The target is MazF from Halobacteria, an mRNA interferase, which is a toxin that cleaves RNA. The site combines a partly acidic patch of loops and strand with a helical patch that carries positive charge. The binder is a 92-residue minibinder.

Target sequence: MQVRRGDIVIVDLSPTKGSEQQGTNRPCVVIQNDVGNRNSPTTIIAPFTKQYNPDNTYPFEVEVLASNTSLNQDSVADLSQIRVVDINKGVKTNIGSVPSARMAKIDTAIKTSLGL

Starting binder sequence: SRVKARLREIAEQLQDLGPIESARQIRQLYRENPEELQEIADFVGKSSREARQAKEDMEVLVKAPDISGFSEEDLKLLLTDFFREYAKLKNQ

On the target, the first patch includes Tyr52, Pro54, Glu63, Leu65 and Asp74, and the second runs from Pro99 to Lys105, with Asn68 nearby. The binder meets them with its fourth and fifth helices and the loop between them. Both chains have an Asp74, so watch which is meant. Every structure and effect described here comes from a computer prediction of the interface, and none is measured. Each variant is built on the baseline, the best design so far, and compared with it.

Q: What happens when the binder takes E50L, E56K and F70E together?

A: Predicted binding is far weaker, and no reliable pose emerges. In the baseline, binder Glu50 rests on target Leu65, binder Glu56 pairs with target Arg102, and binder Phe70 covers target Ser100 and Ala101. Lysine would bring positive charge to a positive patch, and glutamate would replace an aromatic packing surface with charge. Either could hurt, but their effects cannot be separated.

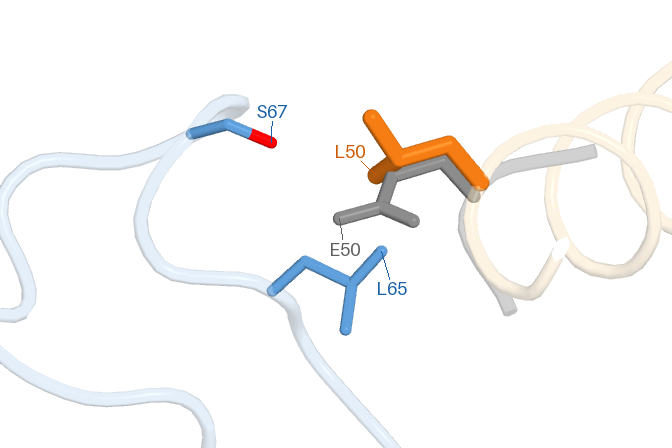
E50L overlaid on the baseline pose, with the old side chain gray, the new one orange, and target Leu65 and Ser67 blue. In every panel, a dashed line is a polar contact in that particular model; the text counts only contacts that most of the models share.

Q: How about E56M with L78I?

A: This variant ranks far lower and cannot be placed with confidence. Methionine could still lie against target Lys105, but cannot keep the salt bridge from binder Glu56 to target Arg102. Binder Leu78, in the fifth helix, only grazes target Ala101, so the lost charge is the likelier cause.

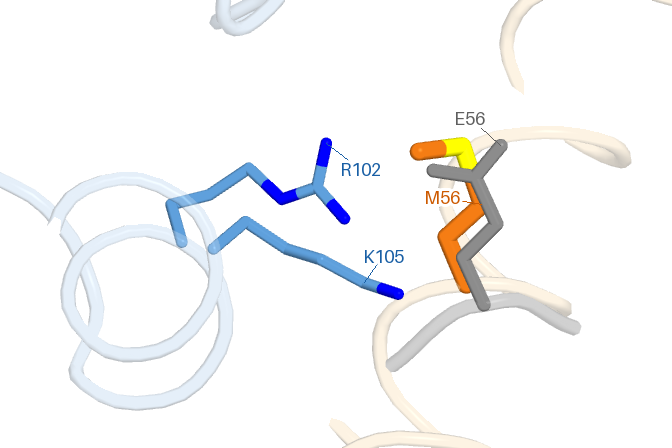
E56M beside target Arg102 and Lys105.

Q: What do R49H and D57A do?

A: They make a far poorer predicted binder, with an uncertain pose. Both remove charge from the fourth helix. Binder Arg49 forms salt bridges with target Glu63 and Asp74 in the baseline, while binder Asp57 pairs with target Arg102. A shorter, mostly neutral histidine and a small alanine probably cannot stand in for them.

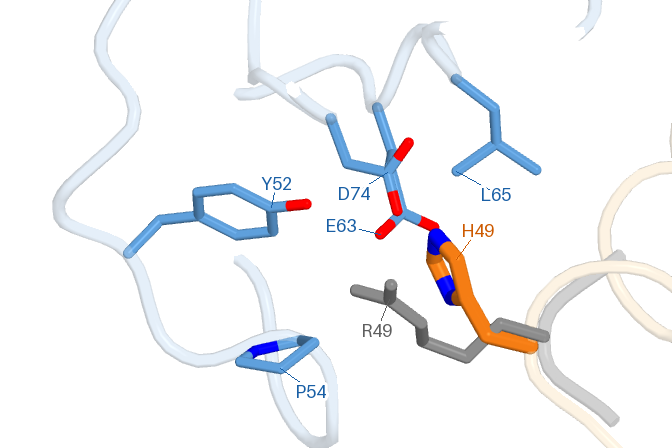
R49H overlaid on the baseline pose, near target Tyr52, Glu63 and Asp74.

Q: Suppose the replacements are E50A, L77E and D81G?

A: The variant is predicted to bind much more weakly, with no dependable placement. In the baseline's fifth helix, Leu77 sits against target Asn68 and Pro99, and Asp81 hydrogen bonds to the same asparagine. Glutamate puts charge at a packing position, glycine removes a side chain and may loosen the helix, and alanine offers target Leu65 less surface. Any of these could contribute.

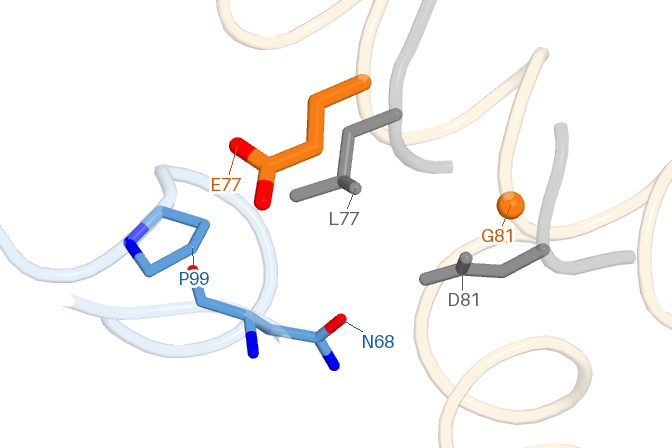
L77E and D81G with target Asn68 and Pro99.

Q: What does E56Q do alone?

A: It ranks lower. Binder Gln56 still leans on target Lys105, but the salt bridge to target Arg102 becomes a hydrogen bond. Because glutamine is nearly the same shape as glutamate, the comparison suggests that the negative charge itself is useful here.

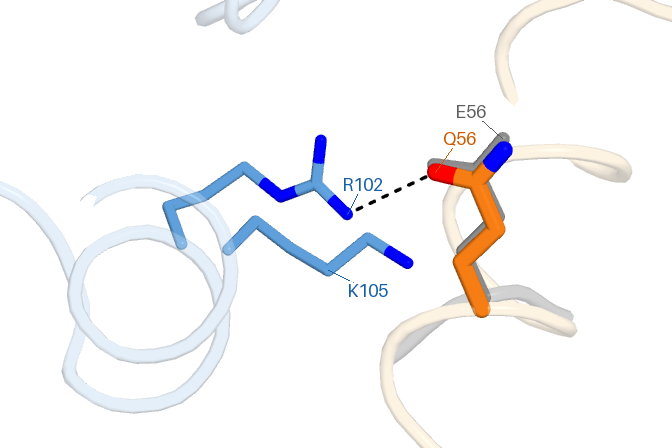
E56Q near target Arg102 and Lys105.

Q: How does the pair R52K and F70Y fare?

A: Predicted binding is far weaker, and the pose is unresolved. Binder Arg52, in the fourth helix, normally reaches both target Glu63 and the backbone of target Pro54. Lysine keeps the charge but lacks arginine's broad hydrogen-bonding head, while tyrosine adds a hydroxyl to the ring by target Ser100 and Ala101. Both replacements look conservative, and either could be responsible.

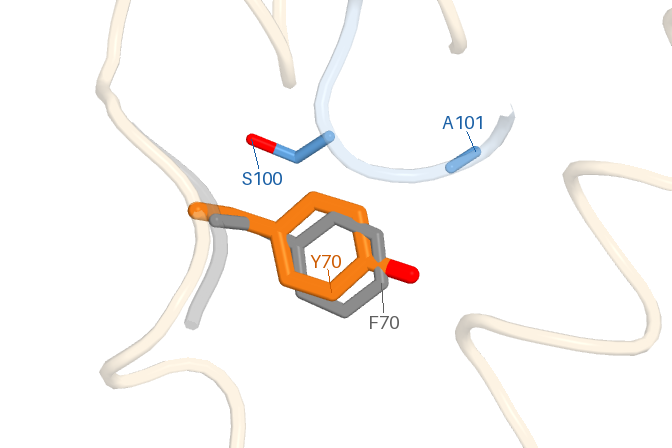
F70Y with target Ser100 and Ala101.

Q: What follows from E50R, D74S and L78A?

A: The result is a poorer predicted binder. Binder Arg50 stays on target Leu65 and gains a salt bridge to target Asp74. Binder Ser74 keeps hydrogen bonding to target Ser100 but loses the aspartate's packing on target Pro99, and binder Ala78 makes no lasting contact. Elsewhere, binder Arg52 loses its pairing with target Glu63, and binder Gly69 its backbone bond to target Ser100. These losses may outweigh the new bridge.

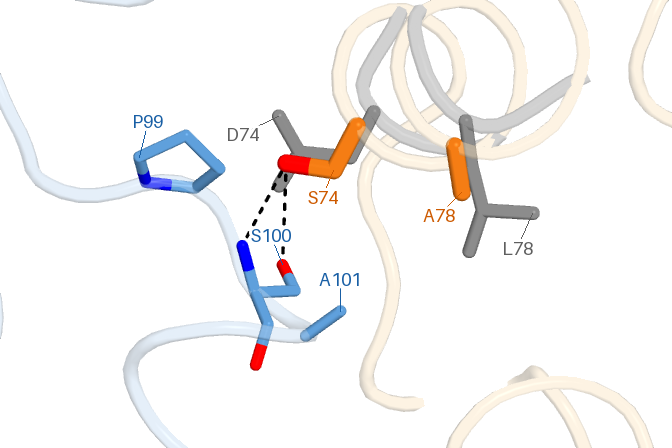
D74S and L78A near target Pro99, Ser100 and Ala101.

Q: And R49Y, Q53L and D74F together?

A: They rank far lower, leaving no trustworthy pose. Tyrosine cannot make the salt bridges of binder Arg49. Leucine lacks the amide through which binder Gln53 bonds to the backbone of target Glu63, and phenylalanine cannot copy the side-chain bonds from binder Asp74 to target Ser100. Losing so much polar chemistry plausibly explains the drop.

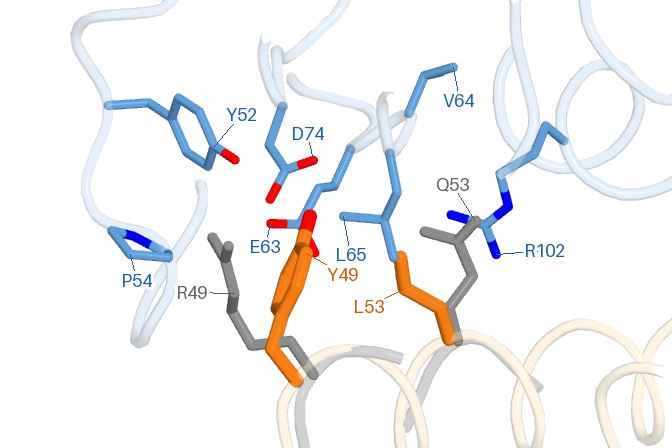
R49Y and Q53L overlaid on the baseline pose, with target Glu63, Leu65, Asp74 and Arg102.

Q: What about R49D by itself?

A: It is predicted to bind far more weakly, and no clear pose remains. Besides its salt bridges, binder Arg49 hydrogen bonds to target Tyr52 and lies against target Pro54. Aspartate is much shorter and would probably be repelled by target Glu63 and Asp74. Here the loss traces to a single position.

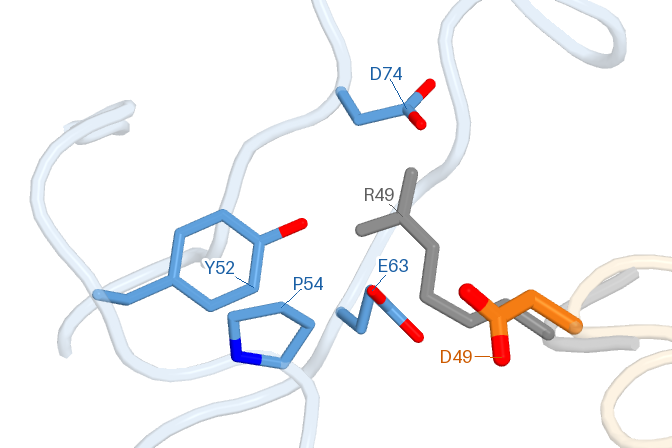
R49D among target Tyr52, Pro54, Glu63 and Asp74.

Q: Where do E50I, S71A and L77M leave the design?

A: It ranks higher and becomes the baseline. Binder Ile50 keeps the contact with target Leu65, and binder Met77 those with target Asn68 and Pro99. In the binder's loop, Ser71 only brushes target Ser100, whereas Ala71 bonds to it through the backbone as the Gly69 bond disappears. Binder Arg49 also loses its hydrogen bond to target Tyr52. Better nonpolar packing or a resettled loop could explain the gain, but no replacement is isolated.

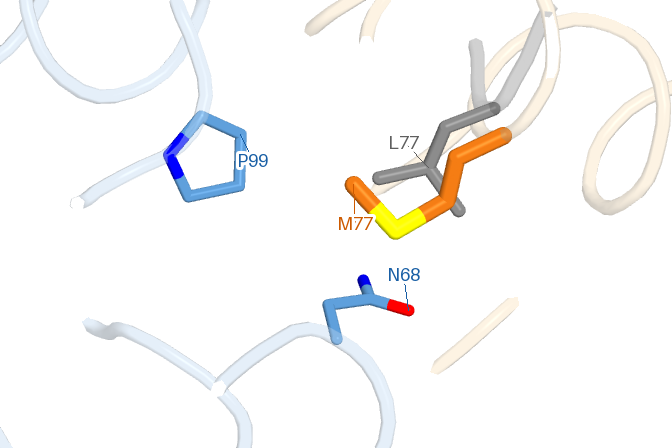
L77M beside target Asn68 and Pro99.

Q: On this baseline, what do R49D and D57Q bring?

A: Predicted binding is much weaker, without a credible pose. The binder gives up the charges that pair its Arg49 with target Asp74 and its Asp57 with target Arg102. Since R49D alone is so damaging in the starting design, this says little about glutamine at position 57.

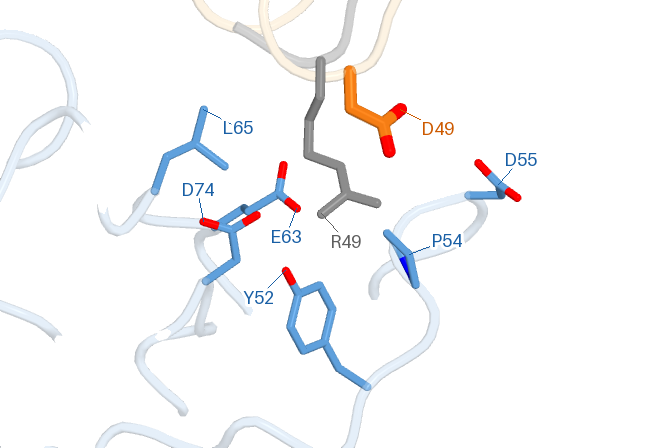
R49D overlaid on the baseline pose, near target Pro54, Asp55, Glu63 and Asp74.

Q: What is the effect of Q53N?

A: The variant is predicted to bind more tightly, and is carried forward. Binder Gln53 bonds to the backbone of target Glu63; the shorter Asn53 bonds to both target Glu63 and Arg102, still packing on Leu65 and Arg102. Salt bridges also appear from binder Arg52 to target Asp55 and from binder Glu56 to target Lys105. The shorter amide may let the fourth helix sit more snugly across both patches.

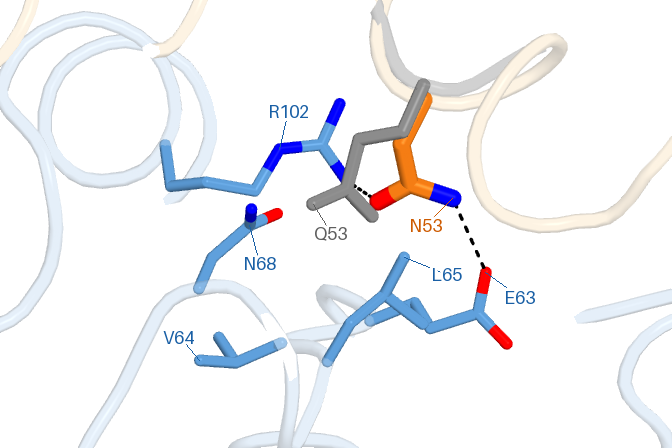
Q53N among target Glu63, Leu65 and Arg102.

Q: What is the effect of D57E?

A: This variant ranks far lower. Binder Glu57 keeps the aspartate's contact with target Ala101 and salt bridge to target Arg102, and adds packing on that arginine, which also gains a bond from the backbone of binder Asn53. However, binder Glu56 loses its bridge to target Lys105. The extra length may disturb the neighbouring charge pairs, though the contacts hardly explain so large a drop.

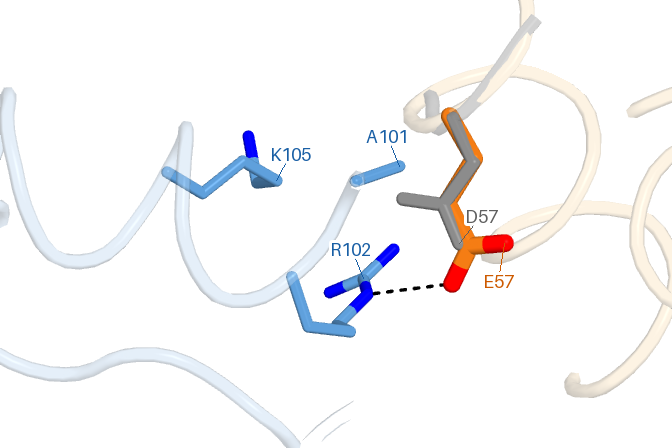
D57E with target Ala101, Arg102 and Lys105.

Q: What comes of I50E, A71S and D81N?

A: Predicted binding is stronger, and all three enter the baseline. The first two restore starting residues: binder Glu50 rests on target Leu65 despite the like charge of target Asp74 nearby, and the backbone bond to target Ser100 returns from binder position 71 to Gly69. Binder Asn81 bonds to target Asn68 as the aspartate does, so that contact needs no charge. A neutral amide may suit the spot better, but the contacts do not settle where the gain comes from.

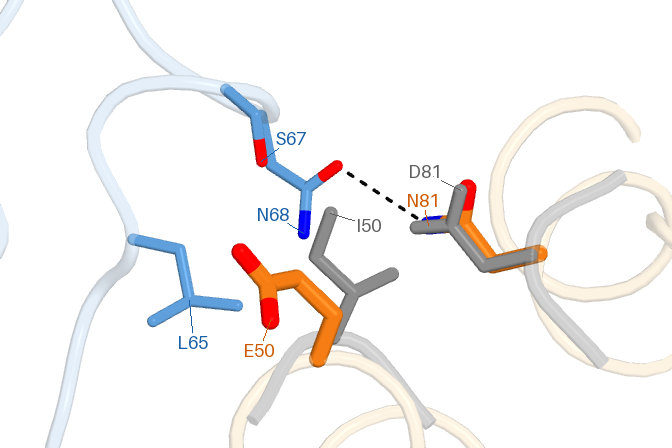
I50E and D81N with target Leu65, Ser67 and Asn68.

Q: How do F70W and M77L compare with that?

A: They give a better predicted binder, which becomes the baseline. Binder Trp70 covers target Ser100 and Ala101 as phenylalanine does, and the restored binder Leu77 keeps methionine's contacts with target Asn68 and Pro99. The backbone bond from binder Gly69 is lost. The larger ring may pack more fully, although leucine could share the credit, and the earlier tyrosine variant cautions against assuming that any aromatic will do.

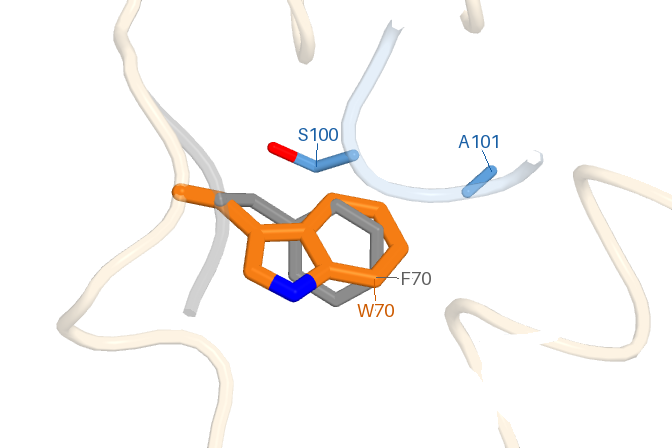
F70W beside target Ser100 and Ala101.

Q: How does D57E behave in this setting?

A: It is predicted to bind more weakly. Again binder Glu57 keeps its salt bridge and adds packing on target Arg102, and again the bridge from binder Glu56 to target Lys105 disappears. The repetition suggests that length matters at position 57 even when charge is preserved.

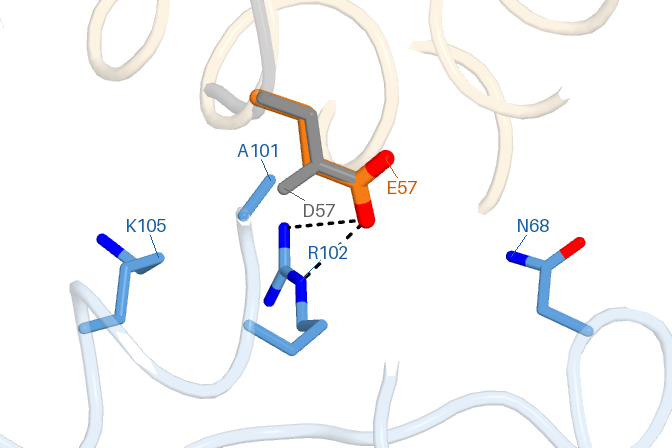
D57E near target Asn68, Ala101, Arg102 and Lys105.

Q: What if the binder takes R52F and V60M?

A: It ranks far lower, and the pose shifts. Binder Phe52 finds no stable partner, where arginine engages target Pro54, Asp55 and Glu63. Binder Val60 touches target Ala101 and Lys105, while the longer methionine touches Ala104 and Lys105. Binder Arg49 also loses target Leu65 and Asp74. Removing a positive charge from the acidic patch is a likely cause, though methionine's bulk may help displace the helix.

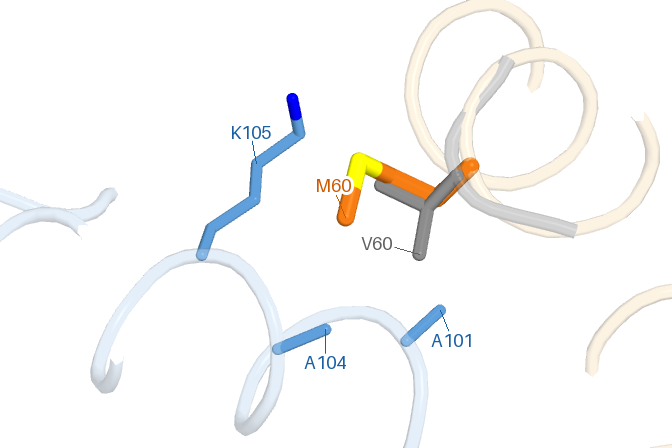
V60M with target Ala101, Ala104 and Lys105.

Q: What happens with R49Y and E56N?

A: Predicted binding is far weaker, with no convincing pose. Tyrosine cannot form the salt bridge from binder Arg49 to target Asp74, and the short, neutral asparagine cannot replace those from binder Glu56 to target Arg102 and Lys105. The fourth helix presumably loses attraction to both patches at once.

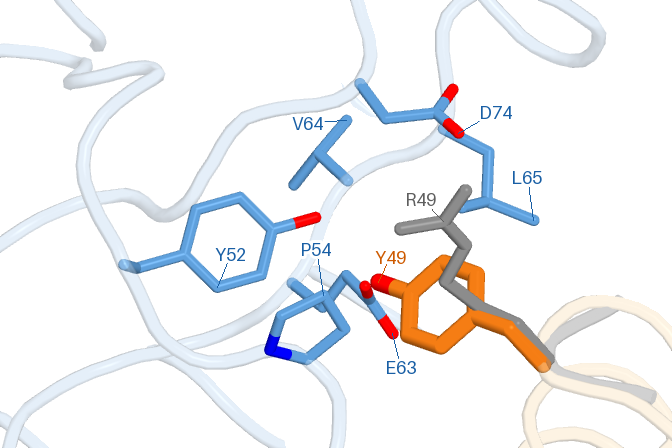
R49Y overlaid on the baseline pose, near target Pro54, Glu63, Leu65 and Asp74.

The best design overall is the baseline reached with F70W and M77L. It ranks far higher than the start, and its interface is predicted with confidence. Because binder positions 50, 71 and 77 return to their original residues, it differs only by Q53N, F70W and D81N.

Final binder sequence: SRVKARLREIAEQLQDLGPIESARQIRQLYRENPEELQEIADFVGKSSREARNAKEDMEVLVKAPDISGWSEEDLKLLLTNFFREYAKLKNQ

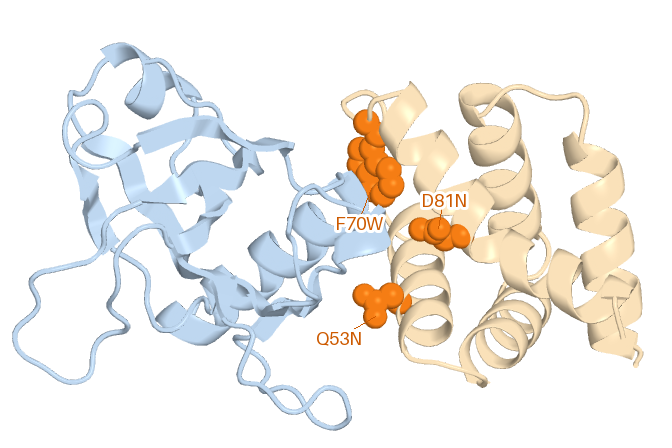
The whole final complex, with the target pale blue, the binder pale orange, and side chains that differ from the start as orange spheres.

So what does this target want? The predictions favor a fourth helix whose charges complement the site. Binder Arg49 and Arg52 face the target's acidic Asp55, Glu63 and Asp74, while binder Glu56 and Asp57 face the basic patch of target Arg102 and Lys105. Between them, the short amide of binder Asn53 links the patches, and farther along binder Val60 supplies compact nonpolar packing. Single replacements support the choices at positions 49, 53, 56 and 57; the others rest on combined changes.

Beyond that helix, the favored binder has tryptophan at 70 over target Ser100 and Ala101, aspartate at 74 bonding to target Ser100, a nonpolar side chain at 77 against target Pro99, and asparagine at 81 for target Asn68. Binder position 50 appears more tolerant, since glutamate and isoleucine each occur in improved variants. The predictions argue against reversing or removing the complementary charges, lengthening binder Asp57, or trading hydrogen-bonding side chains for bulky nonpolar ones. An added contact does not guarantee stronger predicted binding, so check what its neighbours lose.